# Minibinder substitutions against an Alteromonadales tetratricopeptide repeat protein

The target was a tetratricopeptide repeat protein from Alteromonadales.

Target sequence: MEEKIDILFYLFGTCMVFWLVRTAFALKKLLFPRVNERFIKRINDWDSKAEYNSILENVDSFIKMFPGESDFVWAKARALYKVGEHDKALELFEALSKSEPSWKESADSYINSIKEQRDA

Starting binder sequence: SMREFLEALLEFLKIQKAFIEAHIKYLNKRNDETEYNSPENRGVLFALMVAFDQLELVEEDIDAVEKALQ

The predicted pose of the binder on its target:
Amino acid sequence: MEEKIDILFYLFGTCMVFWLVRTAFALKKLLFPRVNERFIKRINDWDSKAEYNSILENVDSFIKMFPGESDFVWAKARALYKVGEHDKALELFEALSKSEPSWKESADSYINSIKEQRDA
Amino acid sequence: SMREFLEALLEFLKIQKAFIEAHIKYLNKRNDETEYNSPENRGVLFALMVAFDQLELVEEDIDAVEKALQ
Repeated sequence: MEEKIDILFYLFGTCMVFWLVRTAFALKKLLFPRVNERFIKRINDWDSKAEYNSILENVDSFIKMFPGESDFVWAKARALYKVGEHDKALELFEALSKSEPSWKESADSYINSIKEQRDA
Repeated sequence: SMREFLEALLEFLKIQKAFIEAHIKYLNKRNDETEYNSPENRGVLFALMVAFDQLELVEEDIDAVEKALQ
């Protein structure tokens, strides 16, 4: 019993050190430029793994963090489409098609796909 | 043994990841509840940036321990 308590205390102490070190590195990373690229990478990782709920739970905060970054709006629209929220996805694809020339072709493709599904 | 230590470390790292993910959910809720560009909202956005960097680091640690256990 005492031996297991000592092992747990050692594990707890080791884990606290890892946590403190990770916190220090996380704070240090905020001093580097291109913070938005790290968040774009995370969104892309979720999309590639089909974890669309993770995108939808977090992307609105990412849009607030980086309001000029259209990649997050694109990711939100695509995730909404993939989970079946087509009305909401349509609104975002139409906004992207209108305001973002770089996304227009891709957004129009999704818009047409949604409209075809509605007419079936 | 080393394997037993690594397995215990992996379980702890997964718990830390779950805690960070729960913290992020709370911060997202606070972000929705606070007025855009208020002092509270700016603090919440900063905390989210830190929390996601912490999540990335714990995920890297988990991957390294899982590879060591293969």

All structures and binding outcomes reported here were predicted by computation, and none was measured.

## The middle of binder helix 2

Against the starting design, the first baseline, F52T's smaller side chain came paired with a methionine at position 57: together, F52->T and L57->M likely lost heavily on binding. Binder F52 had nestled among target F39, R42, W46, N58 and F62, while L57 lay against target R22 and A26. The variant could not be placed reliably. Threonine was probably too small to replace the ring, although neither substitution was tested alone.

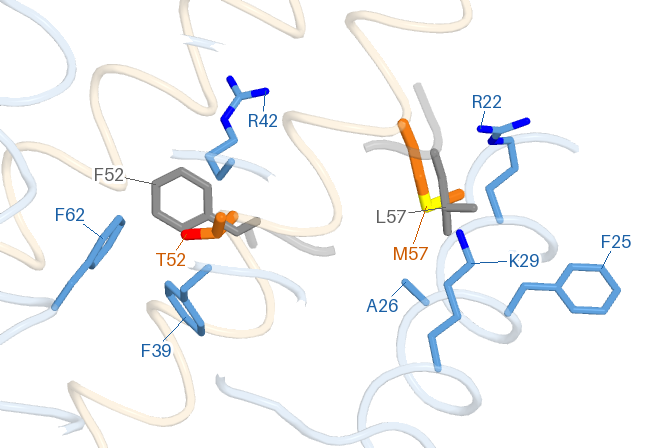
F52->T and L57->M near target R22, A26, F39, R42 and F62, with old side chains in gray, new ones in orange and target residues in blue. Throughout, dashed lines are the polar contacts of just the one model drawn; a bond that most other predictions lack is treated as absent in the text.

Round 2 assessed D53->L and V58->E; the binder was predicted to outperform the baseline. Position 53 gave up a salt bridge to target R38, kept A26 and K29, and reached the nonpolar L30. E58 turned a packing contact with target R22 into a salt bridge. Binder E56 and E60 gained bridges to target R38 and K29, while helix 1 lost contacts with target C15 and R22. Both new side chains appeared to suit their neighbors, and both were carried forward.

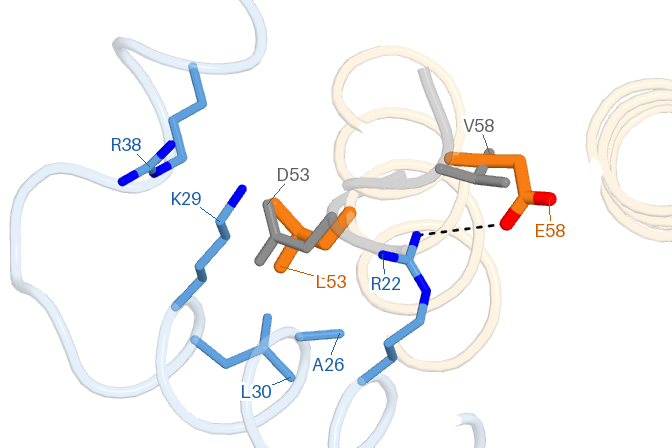
D53->L and V58->E with target R22, A26, K29, L30 and R38.

## Helix 1, the loop and both ends of helix 2

With Q16->M in round 3, predicted binding fell sharply. Binder Q16 had only grazed target W19, yet the methionine variant had no dependable placement. So slight a contact did not explain the loss.

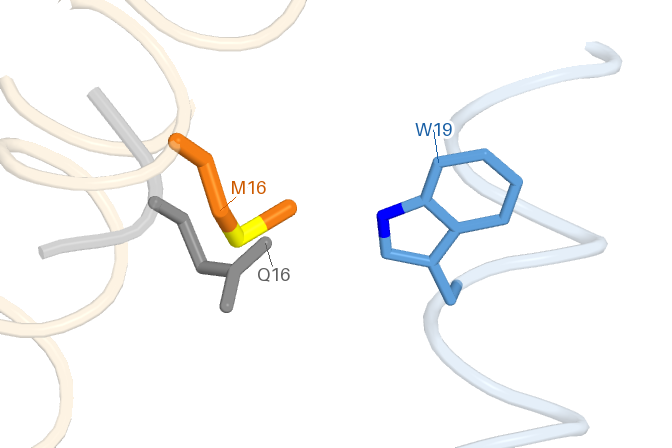
Q16->M beside target W19, with the variant laid onto the earlier design's pose.

With F46->S and M49->S installed in round 4, the design was expected to be an inferior binder. On helix 2, F46 had rested against target L30, and M49 against L30, F39, M65 and F66. S46 made no lasting contact and S49 only brushed the surface, suggesting that small polar residues left this hydrophobic patch poorly covered.

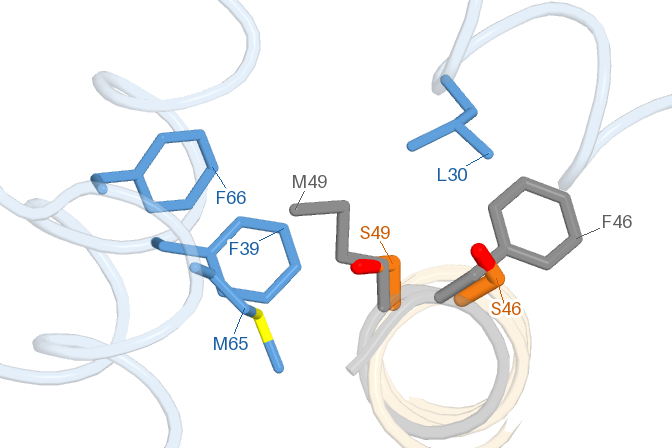
M49->S and F46->S facing target L30, F39, M65 and F66.

Against the baseline, M2->E and Y36->G likely tied on binding in round 5 and were not retained. Binder position 2 had no persistent target contact in either form. Glycine removed the loop tyrosine's contact with target K64, but binder N31 gained packing and a hydrogen bond there, which may have compensated.

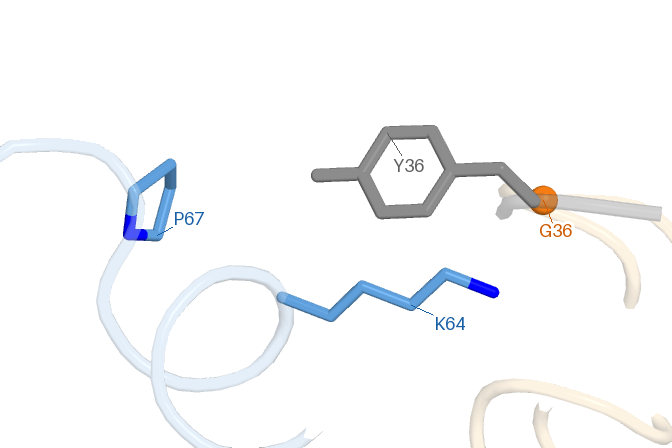
Y36->G near target K64 and P67.

Round 6 assessed Q16->M with D61->E; the binder was predicted to fall far short of the baseline. Binder D61 had formed a salt bridge with target R22, but the variant's position was too uncertain to assign contacts. Because Q16->M alone had done similar damage, the effect of lengthening the acid remained unknown.

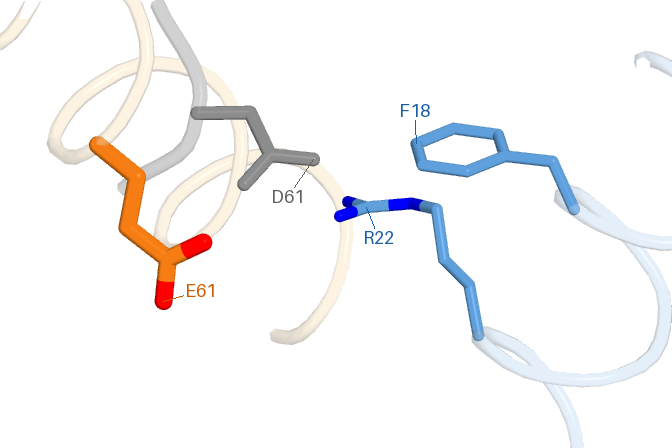
D61->E near target F18 and R22, with the variant laid onto the earlier design's pose.

Predicted binding went up with H23->N and N31->T in round 7. Neither residue at binder position 23 engaged the target consistently. At the end of helix 1, position 31 exchanged a hydrogen bond to target S61 for packing against K64, whose long side chain can accommodate threonine's methyl group. Binder F19 and L45 also gained contacts with target W19 and M65, while L57 lost a backbone hydrogen bond to target R22. The pair joined the baseline, with the credit undivided.

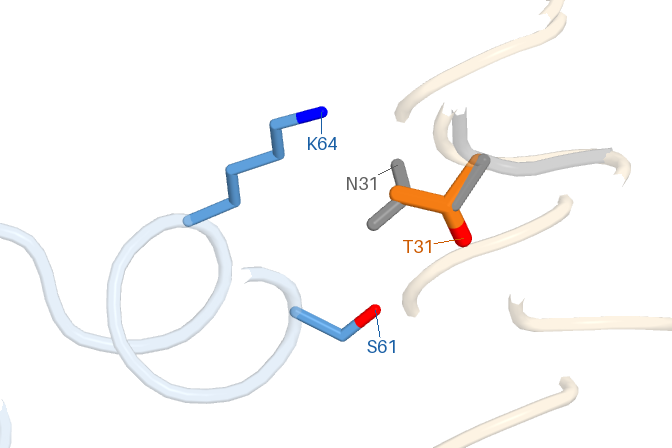
N31->T near target S61 and K64, with the old binder laid onto the new pose.

## The target's aromatic cluster and basic side chains

With F52->Y and L57->I installed in round 8, the design was modelled as a far weaker binder. Y52 kept all five of the phenylalanine's partners and added a hydrogen bond to target N58. I57 left target R22 and lay against F25, A26 and K29. Burying a hydroxyl or leaving R22 may have been costly, but the contacts offered no clear cause.

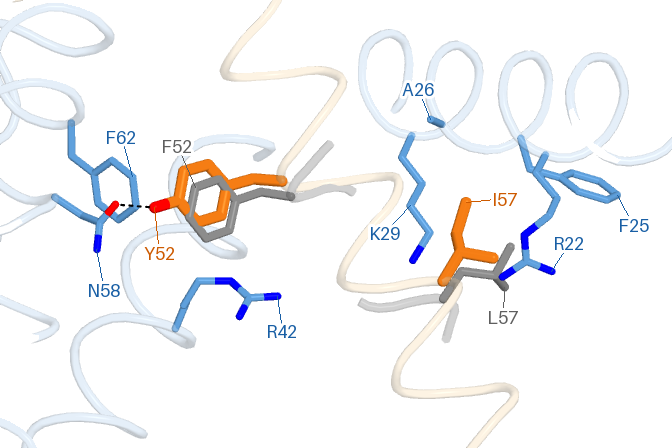
F52->Y and L57->I among target R22, F25, A26, K29, R42, N58 and F62.

In round 9, E58->A and E59->L likely lost to the baseline by a wide margin. The two binder glutamates had formed salt bridges with target R22 and R42, respectively, and without them no convincing complex emerged. Nonpolar replacements could offer these arginines neither charge nor hydrogen bonds, a plausible reason for the loss.

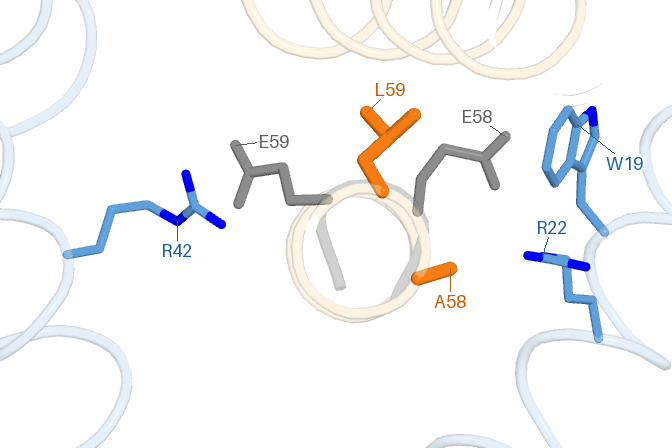
E58->A and E59->L near target W19, R22 and R42, with the variant laid onto the earlier design's pose.

Round 10 assessed L57->D alone; the binder was predicted to surpass the baseline. The leucine had touched target R22 and A26. Aspartate stayed against R22 and formed a salt bridge with K29, which lost its bridge to binder E60. Binder L13 gained contact with target F18, and the backbones of T31 and L53 hydrogen-bonded to target K64 and K29. A short acid seemed well suited to lying between two basic residues, and D57 was carried forward.

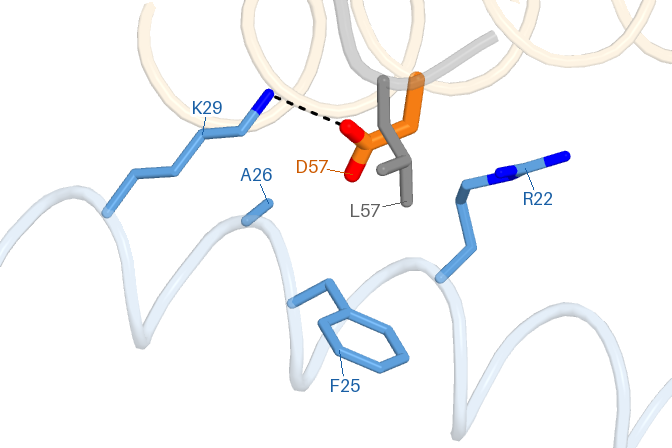
L57->D among target R22, F25, A26 and K29.

## The hydrophobic surfaces under both helices

Computed binding went down with F12->H and Q16->H in round 11. Binder F12 had leaned on target F18. By this stage Q16 lay against both F18 and W19 and hydrogen-bonded to the latter. Neither histidine maintained a contact, and binder L13, F19 and I20 lost theirs as well, suggesting that helix 1 had loosened from this aromatic patch.

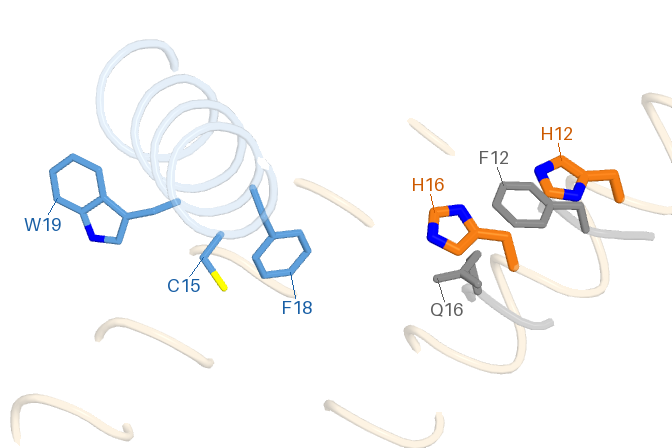
Q16->H and F12->H opposite target C15, F18 and W19.

With L45->K and F46->Y installed in round 12, the design was expected to bind less well. K45 still touched target K64, as the leucine had, but brought like charges together. Y46 lost the phenylalanine's contacts with target L27 and L30, perhaps because its hydroxyl suited the leucines poorly. Binder L13 also parted from target F18. Either substitution could have been responsible.

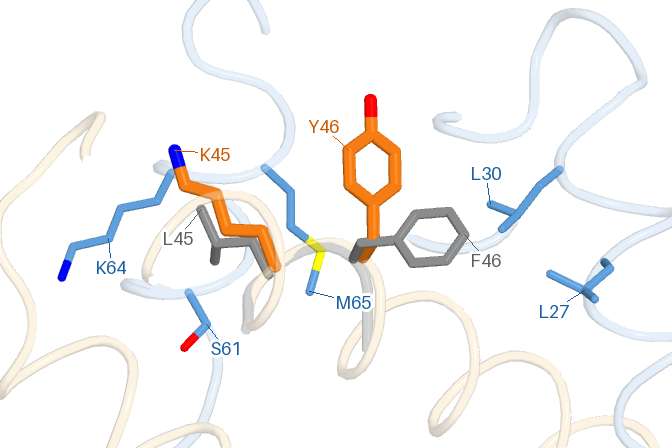
L45->K and F46->Y near target L27, L30, S61, K64 and M65.

Against the baseline, F12->I and L53->Q likely lost badly on binding in round 13. Binder L53 had covered target A26, K29, L30 and V35. Glutamine gained a hydrogen bond to target R38 but gave up L30, V35 and the backbone bond to K29. I12 lost target F18, and binder L13 and Q16 lost helix 1 contacts too. The added polar bond apparently could not offset reduced packing on both helices.

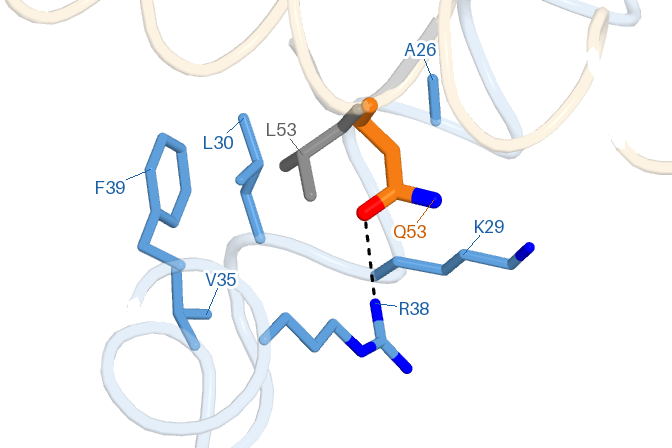
L53->Q with target A26, K29, L30, V35, R38 and F39.

Round 14 assessed L48->R; the binder was predicted to underperform the baseline severely. Binder L48 had sat against target M65, and the arginine variant found no trustworthy binding position. This single substitution suggested that a long, charged side chain was poorly tolerated against the nonpolar methionine.

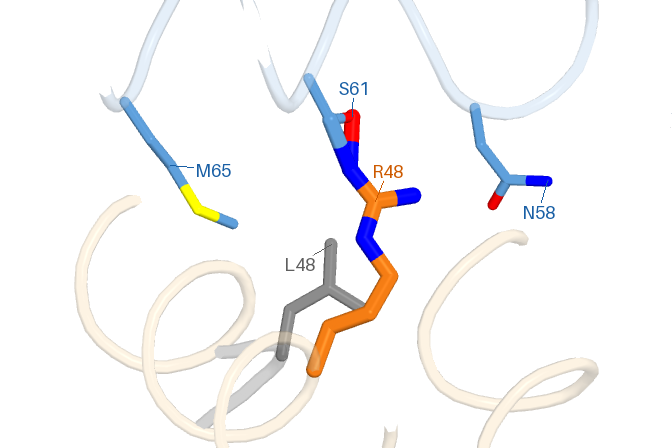
L48->R near target N58, S61 and M65.

## Contacts around target F18, R22 and K29

Predicted binding stayed about level with F12->H and E58->Q in round 15, and the baseline was kept. Binder H12 again lost target F18, while Q58 replaced the salt bridge to target R22 with a hydrogen bond. A neutral polar partner thus seemed sufficient at position 58. The tolerance of H12 here also pointed toward Q16->H as the costlier substitution in round 11.

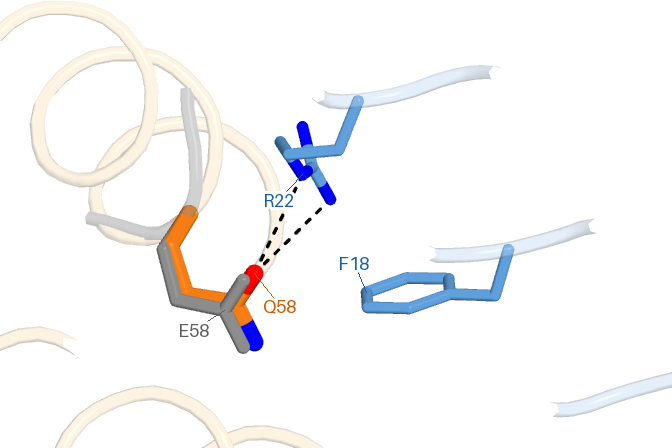
E58->Q beside target F18 and R22.

With F52->G and L53->I installed in round 16, the design was expected to be a far poorer binder. F52 had occupied the site lined by target F39, W46 and F62, and L53 had covered A26, K29, L30 and V35. The variant could not be positioned with any certainty. Glycine would empty the aromatic site, and both replacements favor helices less, so either packing or helix stability could have suffered.

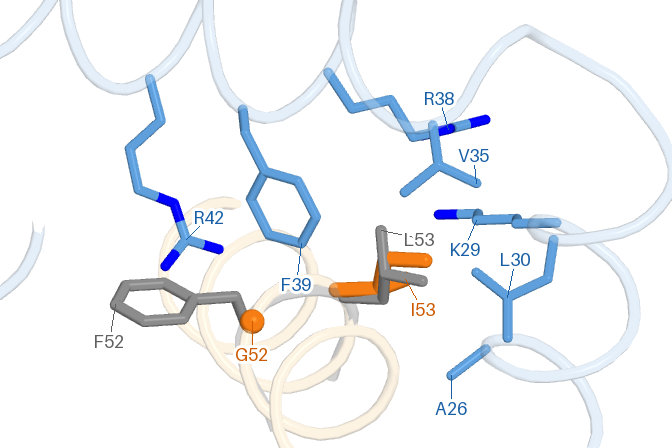
L53->I and F52->G near target A26, K29, L30, V35, F39 and R42.

In round 17, F12->I and D57->E likely lost to the baseline on binding. The longer E57 preserved the salt bridge to target K29 but no longer lay against R22. I12 again lost target F18, binder L13 did likewise, and Q16 lost target W19, although M49 gained target V35. The decline could have come from either helix.

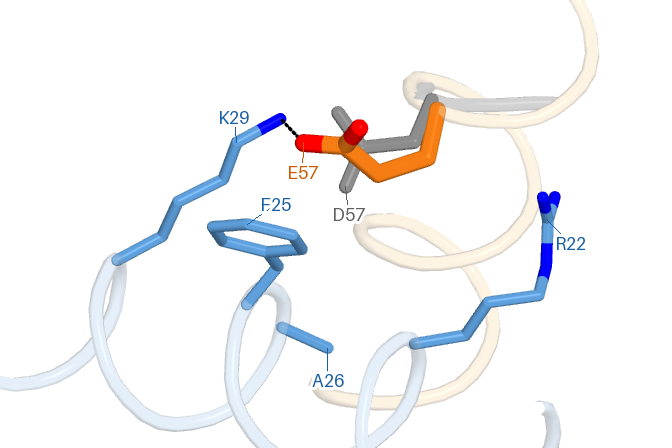
D57->E with target R22, F25, A26 and K29.

Round 18 assessed F46->W and E56->H; the binder was predicted to trail the baseline by a large margin. The binder's new tryptophan kept target L30 but lost L27. E56 had formed salt bridges with both target K29 and R38, whereas histidine only skimmed them and R42. Backbone hydrogen bonds from binder T31 and L53 also disappeared. Losing the double salt bridge was a plausible cause, though the bulkier ring may have contributed.

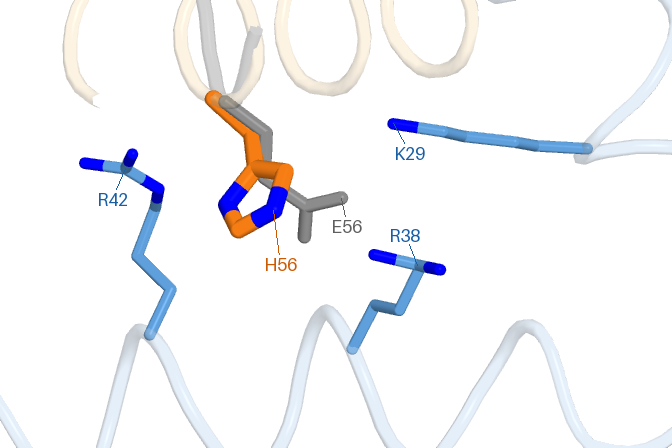
E56->H facing target K29, R38 and R42.

## The interface as a whole

The best design was the baseline established in round 10, carrying H23->N, N31->T, D53->L, L57->D and V58->E. Its interface was modelled with confidence, and it was predicted to bind far better than the starting design.

Final binder sequence: SMREFLEALLEFLKIQKAFIEANIKYLNKRTDETEYNSPENRGVLFALMVAFLQLEDEEEDIDAVEKALQ

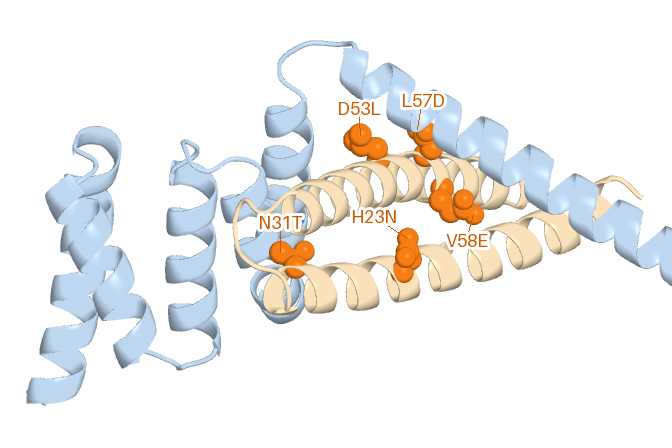
The final complex, with the target in pale blue, the binder in pale orange and side chains that differ from the start as orange spheres.

The predictions favored a hydrophobic core on binder helix 2: F52 among target F39, W46 and F62, L48 against M65, M49 against L30, F39 and M65, F46 against L27 and L30, and L53 reaching L30 and V35. Beside this core they favored acids, with binder E56 facing target K29 and R38, D57 between R22 and K29, and E59 facing R42. Binder E58 and D61 paired with target R22, although glutamine appeared adequate at 58. On helix 1 they favored Q16 against target F18 and W19, and T31, introduced together with N23, against target K64. Binder positions 2 and 36 seemed permissive, and position 12 appeared to accept histidine.

Designs were predicted to fare worse with methionine or histidine at binder position 16, arginine at 48, small or polar replacements in the core, or loss of the acid at 56 or of both acids at 58 and 59. Even close analogues at 46 and 52 appeared only in weaker designs. Most of these substitutions were tested in pairs, so the predictions supported the overall pattern more firmly than any one residue's role.